# Side-chain substitutions in a nanobody against YraA

## The starting design

The target was the cysteine protease YraA, or possibly one domain of it.

Target sequence: MNKVLIIVGDATETVDTLYPIFRLQEDGFQPVVAAPEKRTYQMVMHQVRPGWTITKEWEGYTIDADIAFKDIREEEYVGIFFSGGRAPEYIREDKDLIRITQHFFDTNKPIASVCHGVEIPARADRVRGRKMATVAKCKFELEICGGTYVNEPCVIDGNLVSGRTYHDHGSYIGPWIKMLIAAREKAKK

Starting nanobody (VHH): QVQLVESGGGLVQPGGSLRLSCAASGSVTLDGFVGWYRQAPGEQRESVASMNADGRTFYADSVKGRFTISRDNAKNTVALQMNSLKPEDTAVYYCHASIIQRRRFRQYWGQGTQVTVSS

In silico complex, binder last:
């Protein structure tokens, strides 16, 4: 099993998304870009600096989805990545995305989340009792859904690995890749 | 209408060699992440070899030391040199590219080329 879902939509964050895609390819995983429909999506660039009270947003790259959520057979995938930006607030209500998200939590498959990506598993009601990093402004949503906010660059809670922003990619993505490699080796048996 | 087109597949005896080639149709330059995948009957598609834009390579353990991926910028092609072939290497081989062009990320796949290793 080599396929990994990369969850996107309009206003997905560019750096959140492209780094994991290329990092997965270094270890022979097939990143599969998934969205509500199989079309081109407009991503954003987000910037946060010390002392800013808001996230600044610029136009990012576009990205082509490889598969629509409705066409996903989640058992075929070894892992999932929840990208951030504004897309999670727009896509989290999708019934197929909820089904897919619940599968990875319920089957204990490797999961990574960054930034606003937390909004997707929170809506899927799968963060209760879980520890996560996220962007500080999502602390309330995580906690009201029963999760525990941890302000660290890498939070590992069983199969769930998370970072706060794309600045943390270097800290939390590596552990997630190790989990994916272990899952791939186990499936060979 | 960009397509990746594989060539060089065929039938070869165990211990033999084949060289697969992949070219992009249209205006796409193969200067990003490129790779080769394979799928044997009844199995899932697996990564065989890949190369980052900067030339860093990955090889599946089953092919290390026998297969070499390379890129020819002048011809806009990617190749897979396959030496010391084994019956277990029998599969359809697919070219893959992840391209950023004009601020757009896209993935492309070829239609595949059959490699059969049989005595």
């Amino acid at each position: 099993m080599n396929k990994v879902l990369i969850i996107v939509g309009d206003a997905t964050e560019t750096v959140d998304t492209l780094y994991p895609i290329f990092r997965l390819q270094e270890d022979g995983f097939q990143p599969v870009v998934a969205a509500p429909e199989k079309r081109t999506y407009q991503m954003v660039m987000h910037q946060v600096r010390p002392g800013w009270t808001i996230t600044k947003e610029w136009e990012g790259y576009t990205i082509d989805a490889d598969i629509a959520f409705k066409d996903i057979r989640e058992e075929e995938y070894v892992g999932i990545f929840f990208s951030g930006g504004r897309a999670p607030e727009y896509i989290r209500e999708d019934k197929d995305l909820i089904r897919i998200t619940q599968h990875f939590f319920d089957t204990n498959k490797p999961i990574a989340s960054v930034c606003h990506g937390v909004e997707i598993p929170a809506r899927a009601d799968r963060v209760r009792g879980r520890k996560m990093a996220t962007v500080a402004k999502c602390k309330f949503e995580l906690e009201i859904c029963g999760g525990t906010y941890v302000n660290e660059p890498c939070v590992i809670d069983g199969n769930l690995v998370s970072g706060r922003t794309y600045h943390d990619h270097g800290s939390y993505i590596g552990p997630w890749i190790k989990m994916l490699i272990a899952a791939r080796e186990k499936a060979k048996k | 209408q960009v397509q990746l087109v594989e060539s060089g597949g065929g039938l070869v005896q165990p211990g033999g060699s084949l060289r697969l080639s992949c070219a992009a149709s249209g205006s796409v330059t193969l200067d990003g992440f490129v790779g080769w995948y394979r799928q044997a009957p009844g199995e899932q598609r697996e990564s065989v070899a890949s190369m980052n834009a900067d030339g860093r390579t990955f090889y599946a353990d089953s092919v290390k030391g026998r297969f070499t991926i390379s890129r020819d910028n002048a011809k806009n092609t990617v190749a897979l040199q396959m030496n010391s072939l084994k019956p277990e290497d029998t599969a359809v081989y697919y070219c893959h590219a992840s391209i950023i062009q004009r601020r757009r990320f896209r993935q492309y796949w070829g239609q595949g080329t059959q490699v059969t290793v049989s005595s």

All structures and outcomes described here were computed rather than measured. Residues are numbered sequentially along each chain, not by an antibody scheme.

The nanobody's CDR3 ran alongside a target strand, with Arg103 and Phe105 making backbone hydrogen bonds to it. The Phe105 ring lay against the target's Leu18, Ile21, Phe22 and Ile63. Nearby, CDR1, CDR2 and framework residues covered the target from Gln25 to Gln30, where a helix gives way to a loop and strand.

Every substitution was made in the binder, and each variant was compared with its parent, the best design up to that point.

## Isoleucine in place of Arg104

With isoleucine in place of Arg104, the binder was predicted to underperform the parent. The CDR3 arginine had formed a hydrogen bond to the target's Thr40 and a salt bridge with its Asp64. Isoleucine can form neither, which probably explains why the variant had no reliable bound structure.

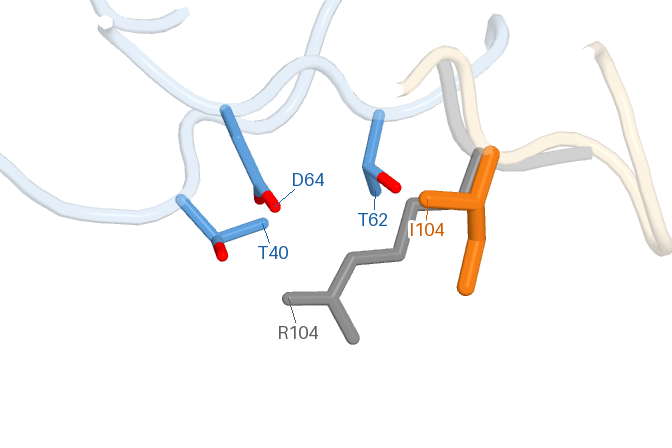
Isoleucine (new, orange) in place of Arg104 (old, gray), with the target's Thr40, Thr62 and Asp64 in blue. In every panel, a dashed line is a polar contact in that particular model; the text counts only contacts that most of the models share.

## Asparagine in place of Phe58, valine in place of Arg103, lysine in place of Arg106

These three substitutions gave a far looser predicted binder than the parent. Phe58, in CDR2, had rested on the target's Asp27 and Gly28, while Arg103 and Arg106 had paired with its Glu59 and Asp64, respectively. The variant could not be placed with confidence, and the loss could not be assigned to any one change.

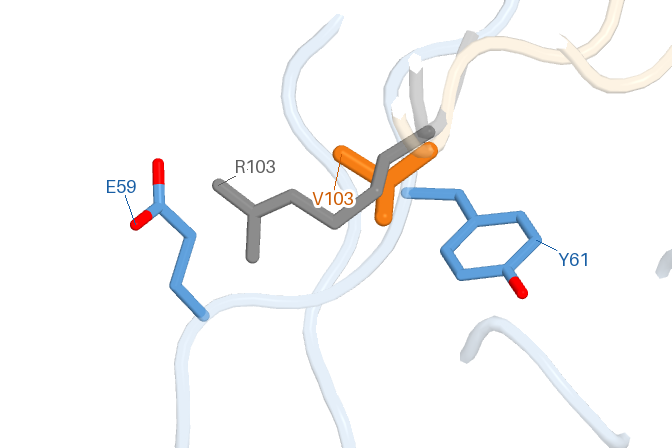
Valine in place of Arg103, beside the target's Glu59 and Tyr61.

## Tyrosine in place of Phe33 and Arg104, methionine in place of Phe105

This variant was dropped, as its predicted binding was far worse. Phe33, in CDR1, had touched the target's Gln25. The other two changes removed the charge at 104 and the ring at 105. Either might have unseated CDR3, but the uncertain complex could not distinguish their effects.

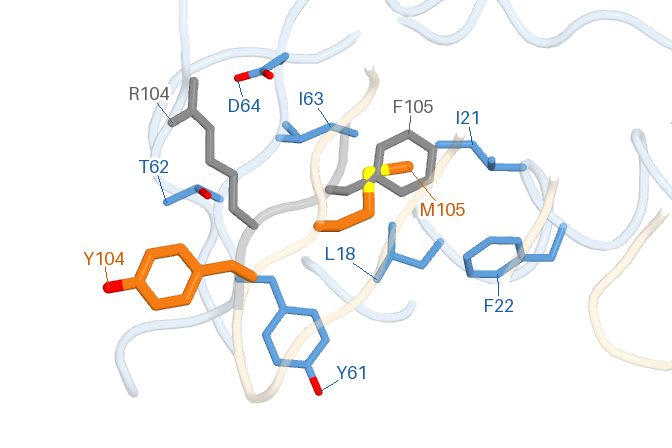
Methionine in place of Phe105 and tyrosine in place of Arg104, with target residues including Phe22, Ile63 and Asp64.

## Leucine in place of Phe105

Assessed alone, leucine in place of Phe105 was predicted to fall far below the parent. No dependable binding mode remained. Leucine is hydrophobic but smaller than phenylalanine, suggesting that the patch formed by the target's Leu18, Ile21, Phe22 and Ile63 needed the broad, flat ring.

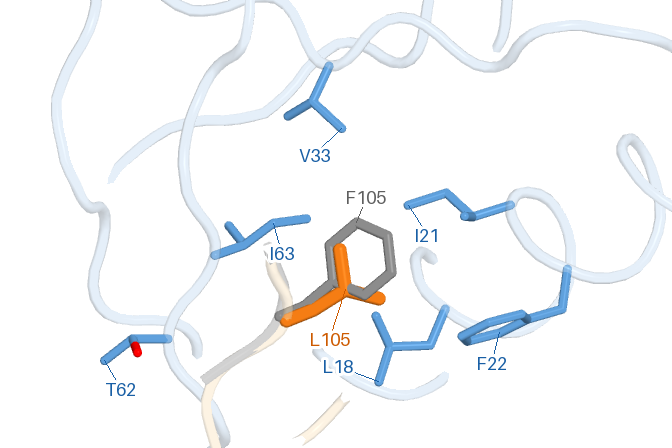
Leucine in place of Phe105, among the target's Leu18, Ile21, Phe22 and Ile63.

## Tyrosine in place of Ser98

Tyrosine in place of Ser98 produced a much weaker binder in the prediction. The small CDR3 serine had hydrogen-bonded to the target's Gln25. Tyrosine also has a hydroxyl, but carries it on a bulky ring that may not have fitted. Its position on the target remained uncertain.

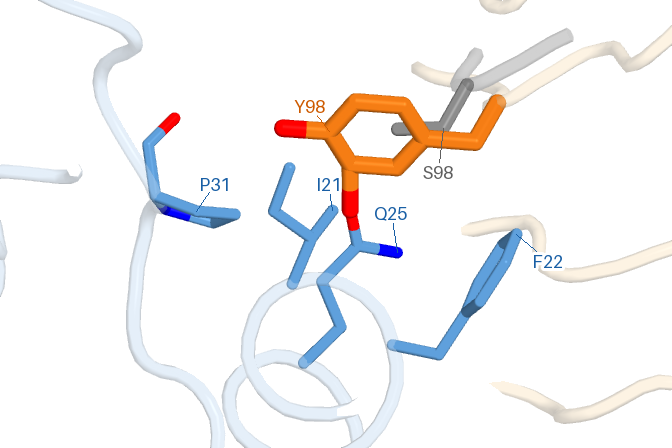
Tyrosine in place of Ser98, near the target's Ile21, Phe22, Gln25 and Pro31.

## Phenylalanine in place of Ile100

The variant with phenylalanine in place of Ile100 was set aside, with far worse predicted binding. This CDR3 isoleucine had nestled against the target's Phe22 and Tyr61. Aromatic neighbours might seem to invite another ring, yet no convincing complex emerged, perhaps because the space suited a compact aliphatic group.

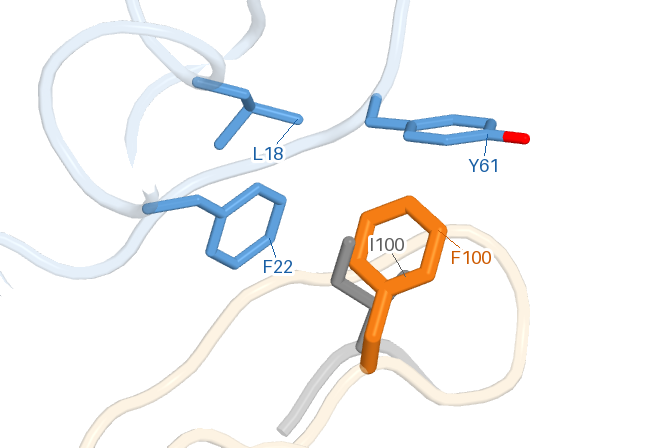
Phenylalanine in place of Ile100, with the target's Leu18, Phe22 and Tyr61.

## Arginine in place of Ile100, tyrosine in place of Arg104

Tested together, these substitutions were predicted to underperform the parent by a wide margin. They put a charge where isoleucine had met the target's Phe22 and Tyr61, and removed the one that had paired with its Asp64. Both were plausible costs, although no trustworthy structure supported either explanation. The starting design remained the parent.

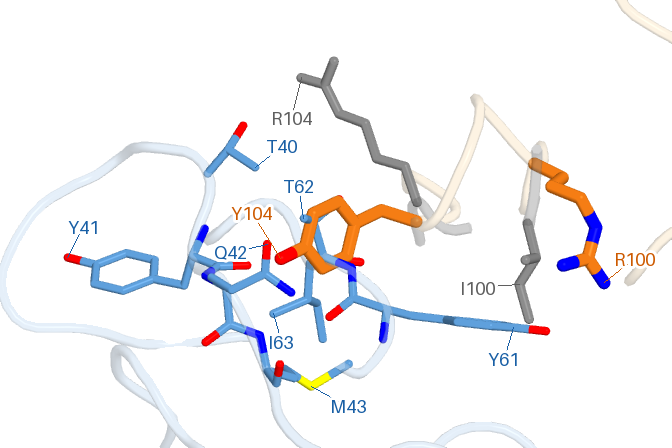
Arginine in place of Ile100 and tyrosine in place of Arg104, laid onto the parent's pose near the target's Thr40, Tyr61 and Thr62.

## Glutamine in place of Phe58, leucine in place of Ile100

This pair gave a tighter predicted binder, which became the parent. Gln58 lay against the target's Glu26 instead of Asp27 and Gly28. Leu100 kept isoleucine's contacts with the target's Phe22 and Tyr61, as befits a side chain of equal size. Elsewhere, the binder's Arg106 lost its salt bridge to the target's Asp64. These contacts did not clearly explain the gain, and neither substitution was tested alone.

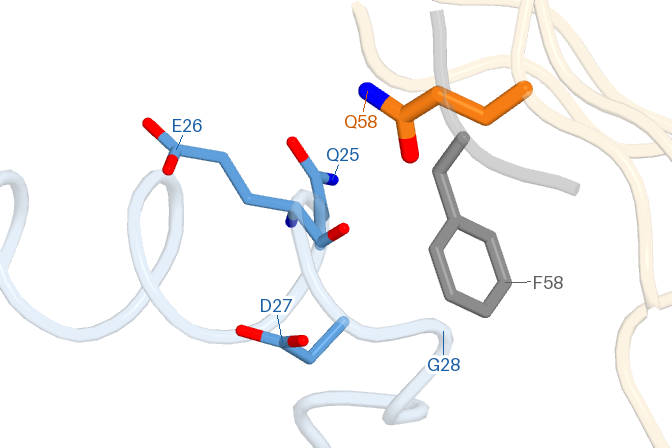
Glutamine in place of Phe58, beside the target's Gln25, Glu26, Asp27 and Gly28.

## Serine in place of Asp54, tyrosine in place of Gln58, glutamine in place of Arg103

This variant was predicted to bind better, and all three substitutions were carried forward. Tyr58 returned a ring to the target's Asp27 and Gly28. Gln103 preserved the packing against the target's Tyr61 and the backbone hydrogen bond to its Thr62, so arginine appeared dispensable there. Position 54, in CDR2, made no lasting contact before or after. The individual contributions remained unknown.

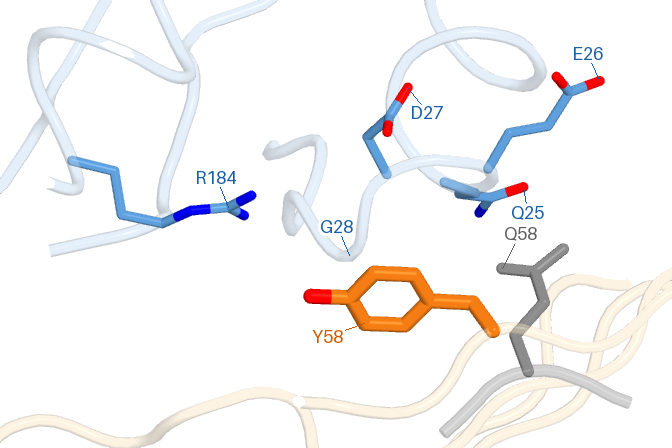
Tyrosine in place of Gln58, with the target's Glu26, Asp27, Gly28 and Arg184.

## Isoleucine in place of Phe105

With isoleucine in place of Phe105, the binder fell far short of the parent in the prediction and had no well-defined placement. Like leucine, isoleucine probably covered too little of the hydrophobic patch around the target's Ile21 and Phe22.

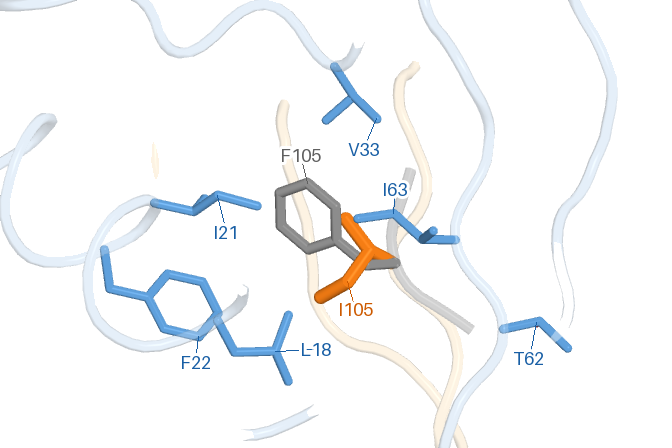
Isoleucine in place of Phe105, among the target's Leu18, Ile21, Phe22 and Ile63.

## Tryptophan in place of Leu100

Tryptophan in place of Leu100 yielded a far looser predicted binder. The indole kept the contacts with the target's Phe22 and Tyr61 and even reached its Leu18, so lost contacts could not account for the result. Together with the phenylalanine variant, this suggested that large rings fitted poorly here.

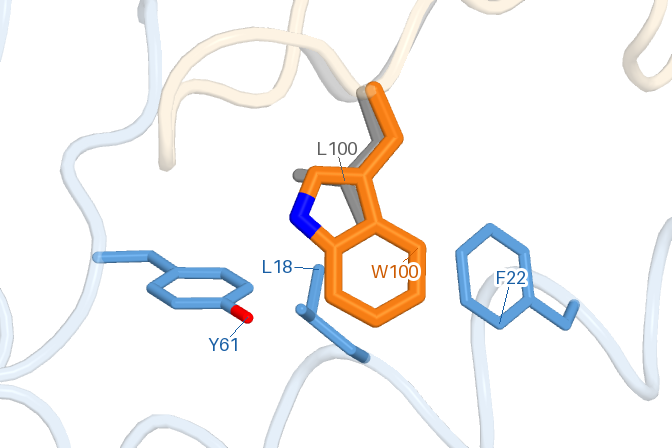
Tryptophan in place of Leu100, with the target's Leu18, Phe22 and Tyr61.

## Tyrosine in place of Phe33, isoleucine in place of Tyr58

This variant brought no real gain or loss in predicted binding, and the parent was retained. Tyr33 met the target's Gln25 as phenylalanine had, while Ile58 touched its Asp27 but no longer Gly28. Both changes seemed tolerable, although opposing effects could have cancelled.

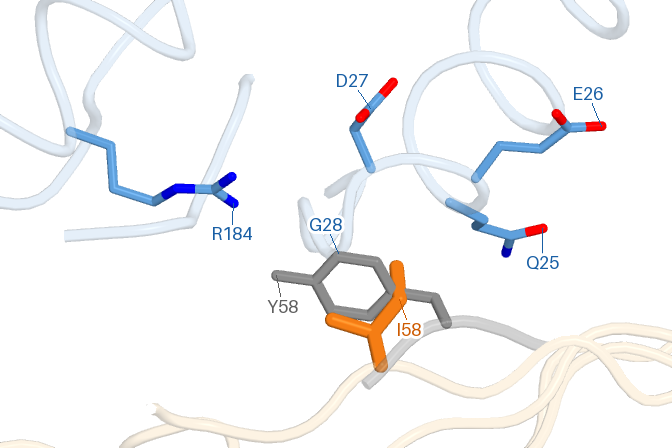
Isoleucine in place of Tyr58, near the target's Glu26, Asp27 and Gly28.

## Glutamine in place of Phe33, valine in place of Phe105

Assessed together, these substitutions were predicted to perform far below the parent. Rings were removed from beside the target's Gln25 and from its hydrophobic patch, and the binding mode became uncertain. Given the leucine and isoleucine results, the still smaller Val105 was a likely cause, but Gln33 may have contributed.

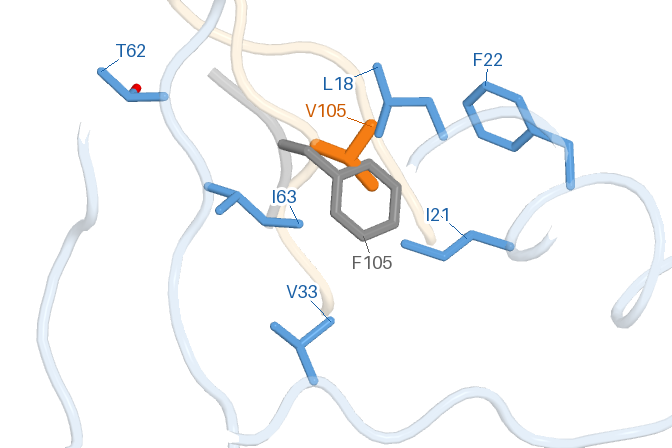
Valine in place of Phe105, laid onto the parent's pose among the target's Leu18, Ile21, Phe22 and Ile63.

## Tryptophan in place of Tyr58

Tryptophan in place of Tyr58 made a tighter predicted binder and was carried forward. It spanned the target's Glu26 as well as Asp27 and Gly28, and hydrogen-bonded to the Asp27 backbone. An indole offers both a wide face and an NH donor, which probably suited this helix end. The binder's Phe33 also gained contacts with the target's Phe22 and Glu26, and its Ser50 formed a hydrogen bond to the target's Gln25 backbone.

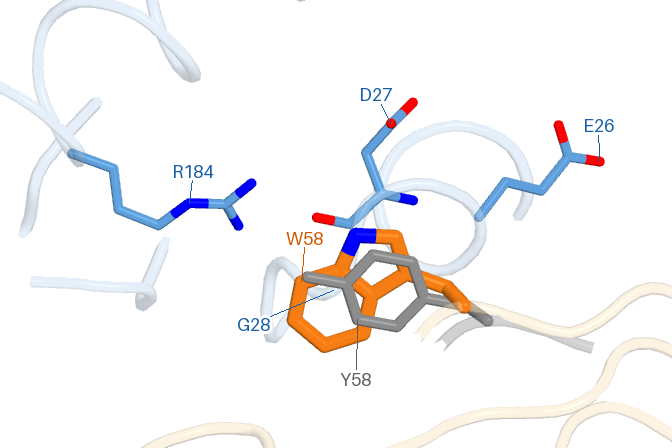
Tryptophan in place of Tyr58, with the target's Glu26, Asp27, Gly28 and Arg184.

## Tyrosine in place of Trp58, proline in place of Gln101, glycine in place of Arg102

This variant was discarded, with far worse predicted binding. Tyr58 still covered the target's Glu26 to Gly28 but lacked the backbone hydrogen bond, while the binder's Arg106 regained its salt bridge to the target's Asp64. Positions 101 and 102 made no persistent contacts in either design. Rigid proline and flexible glycine may nevertheless have disturbed CDR3, though their effects could not be separated from the loss of tryptophan.

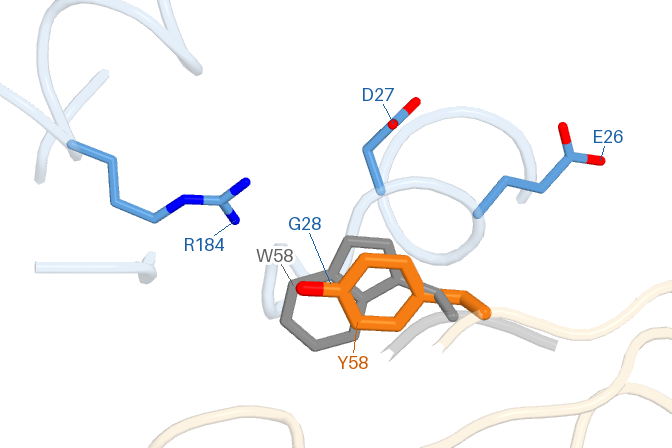
Tyrosine in place of Trp58, beside the target's Glu26, Asp27 and Gly28.

## The final design and what the target favored

The best design carried Ser54, Trp58, Leu100 and Gln103. It was predicted to bind far better than the starting nanobody, with a confidently modelled interface.

Final sequence: QVQLVESGGGLVQPGGSLRLSCAASGSVTLDGFVGWYRQAPGEQRESVASMNASGRTWYADSVKGRFTISRDNAKNTVALQMNSLKPEDTAVYYCHASILQRQRFRQYWGQGTQVTVSS

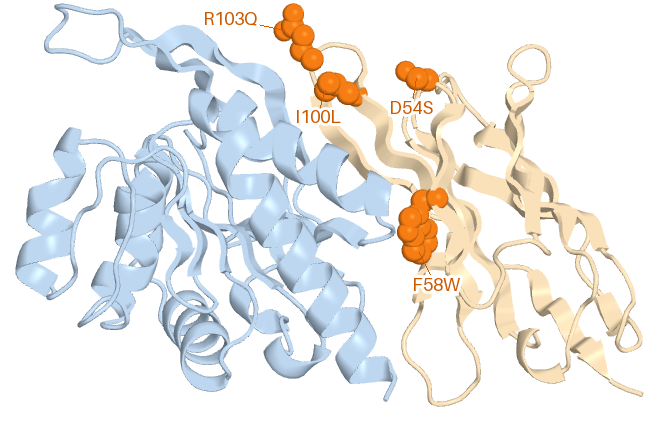
The final complex, with the target in pale blue, the binder in pale orange and the side chains that differ from the start as orange spheres.

The predictions favored a CDR3 paired with the target's backbone at Thr62 and Asp64, holding phenylalanine at 105 against the target's Leu18, Ile21, Phe22 and Ile63. Around it, they favored arginine at 104 for the target's Thr40 and Asp64, small serine at 98 for its Gln25, and leucine or isoleucine at 100 beside its Tyr61. Position 103 did not need a charge. In CDR2, position 58 accepted varied side chains, but tryptophan was preferred, covering the target's Glu26 to Gly28 and bonding to its backbone.

The changes to avoid, on these predictions, were aliphatic residues at 105, large rings at 98 or 100, and loss of arginine at 104. Proline and glycine at 101 and 102 also warranted caution, on less direct evidence.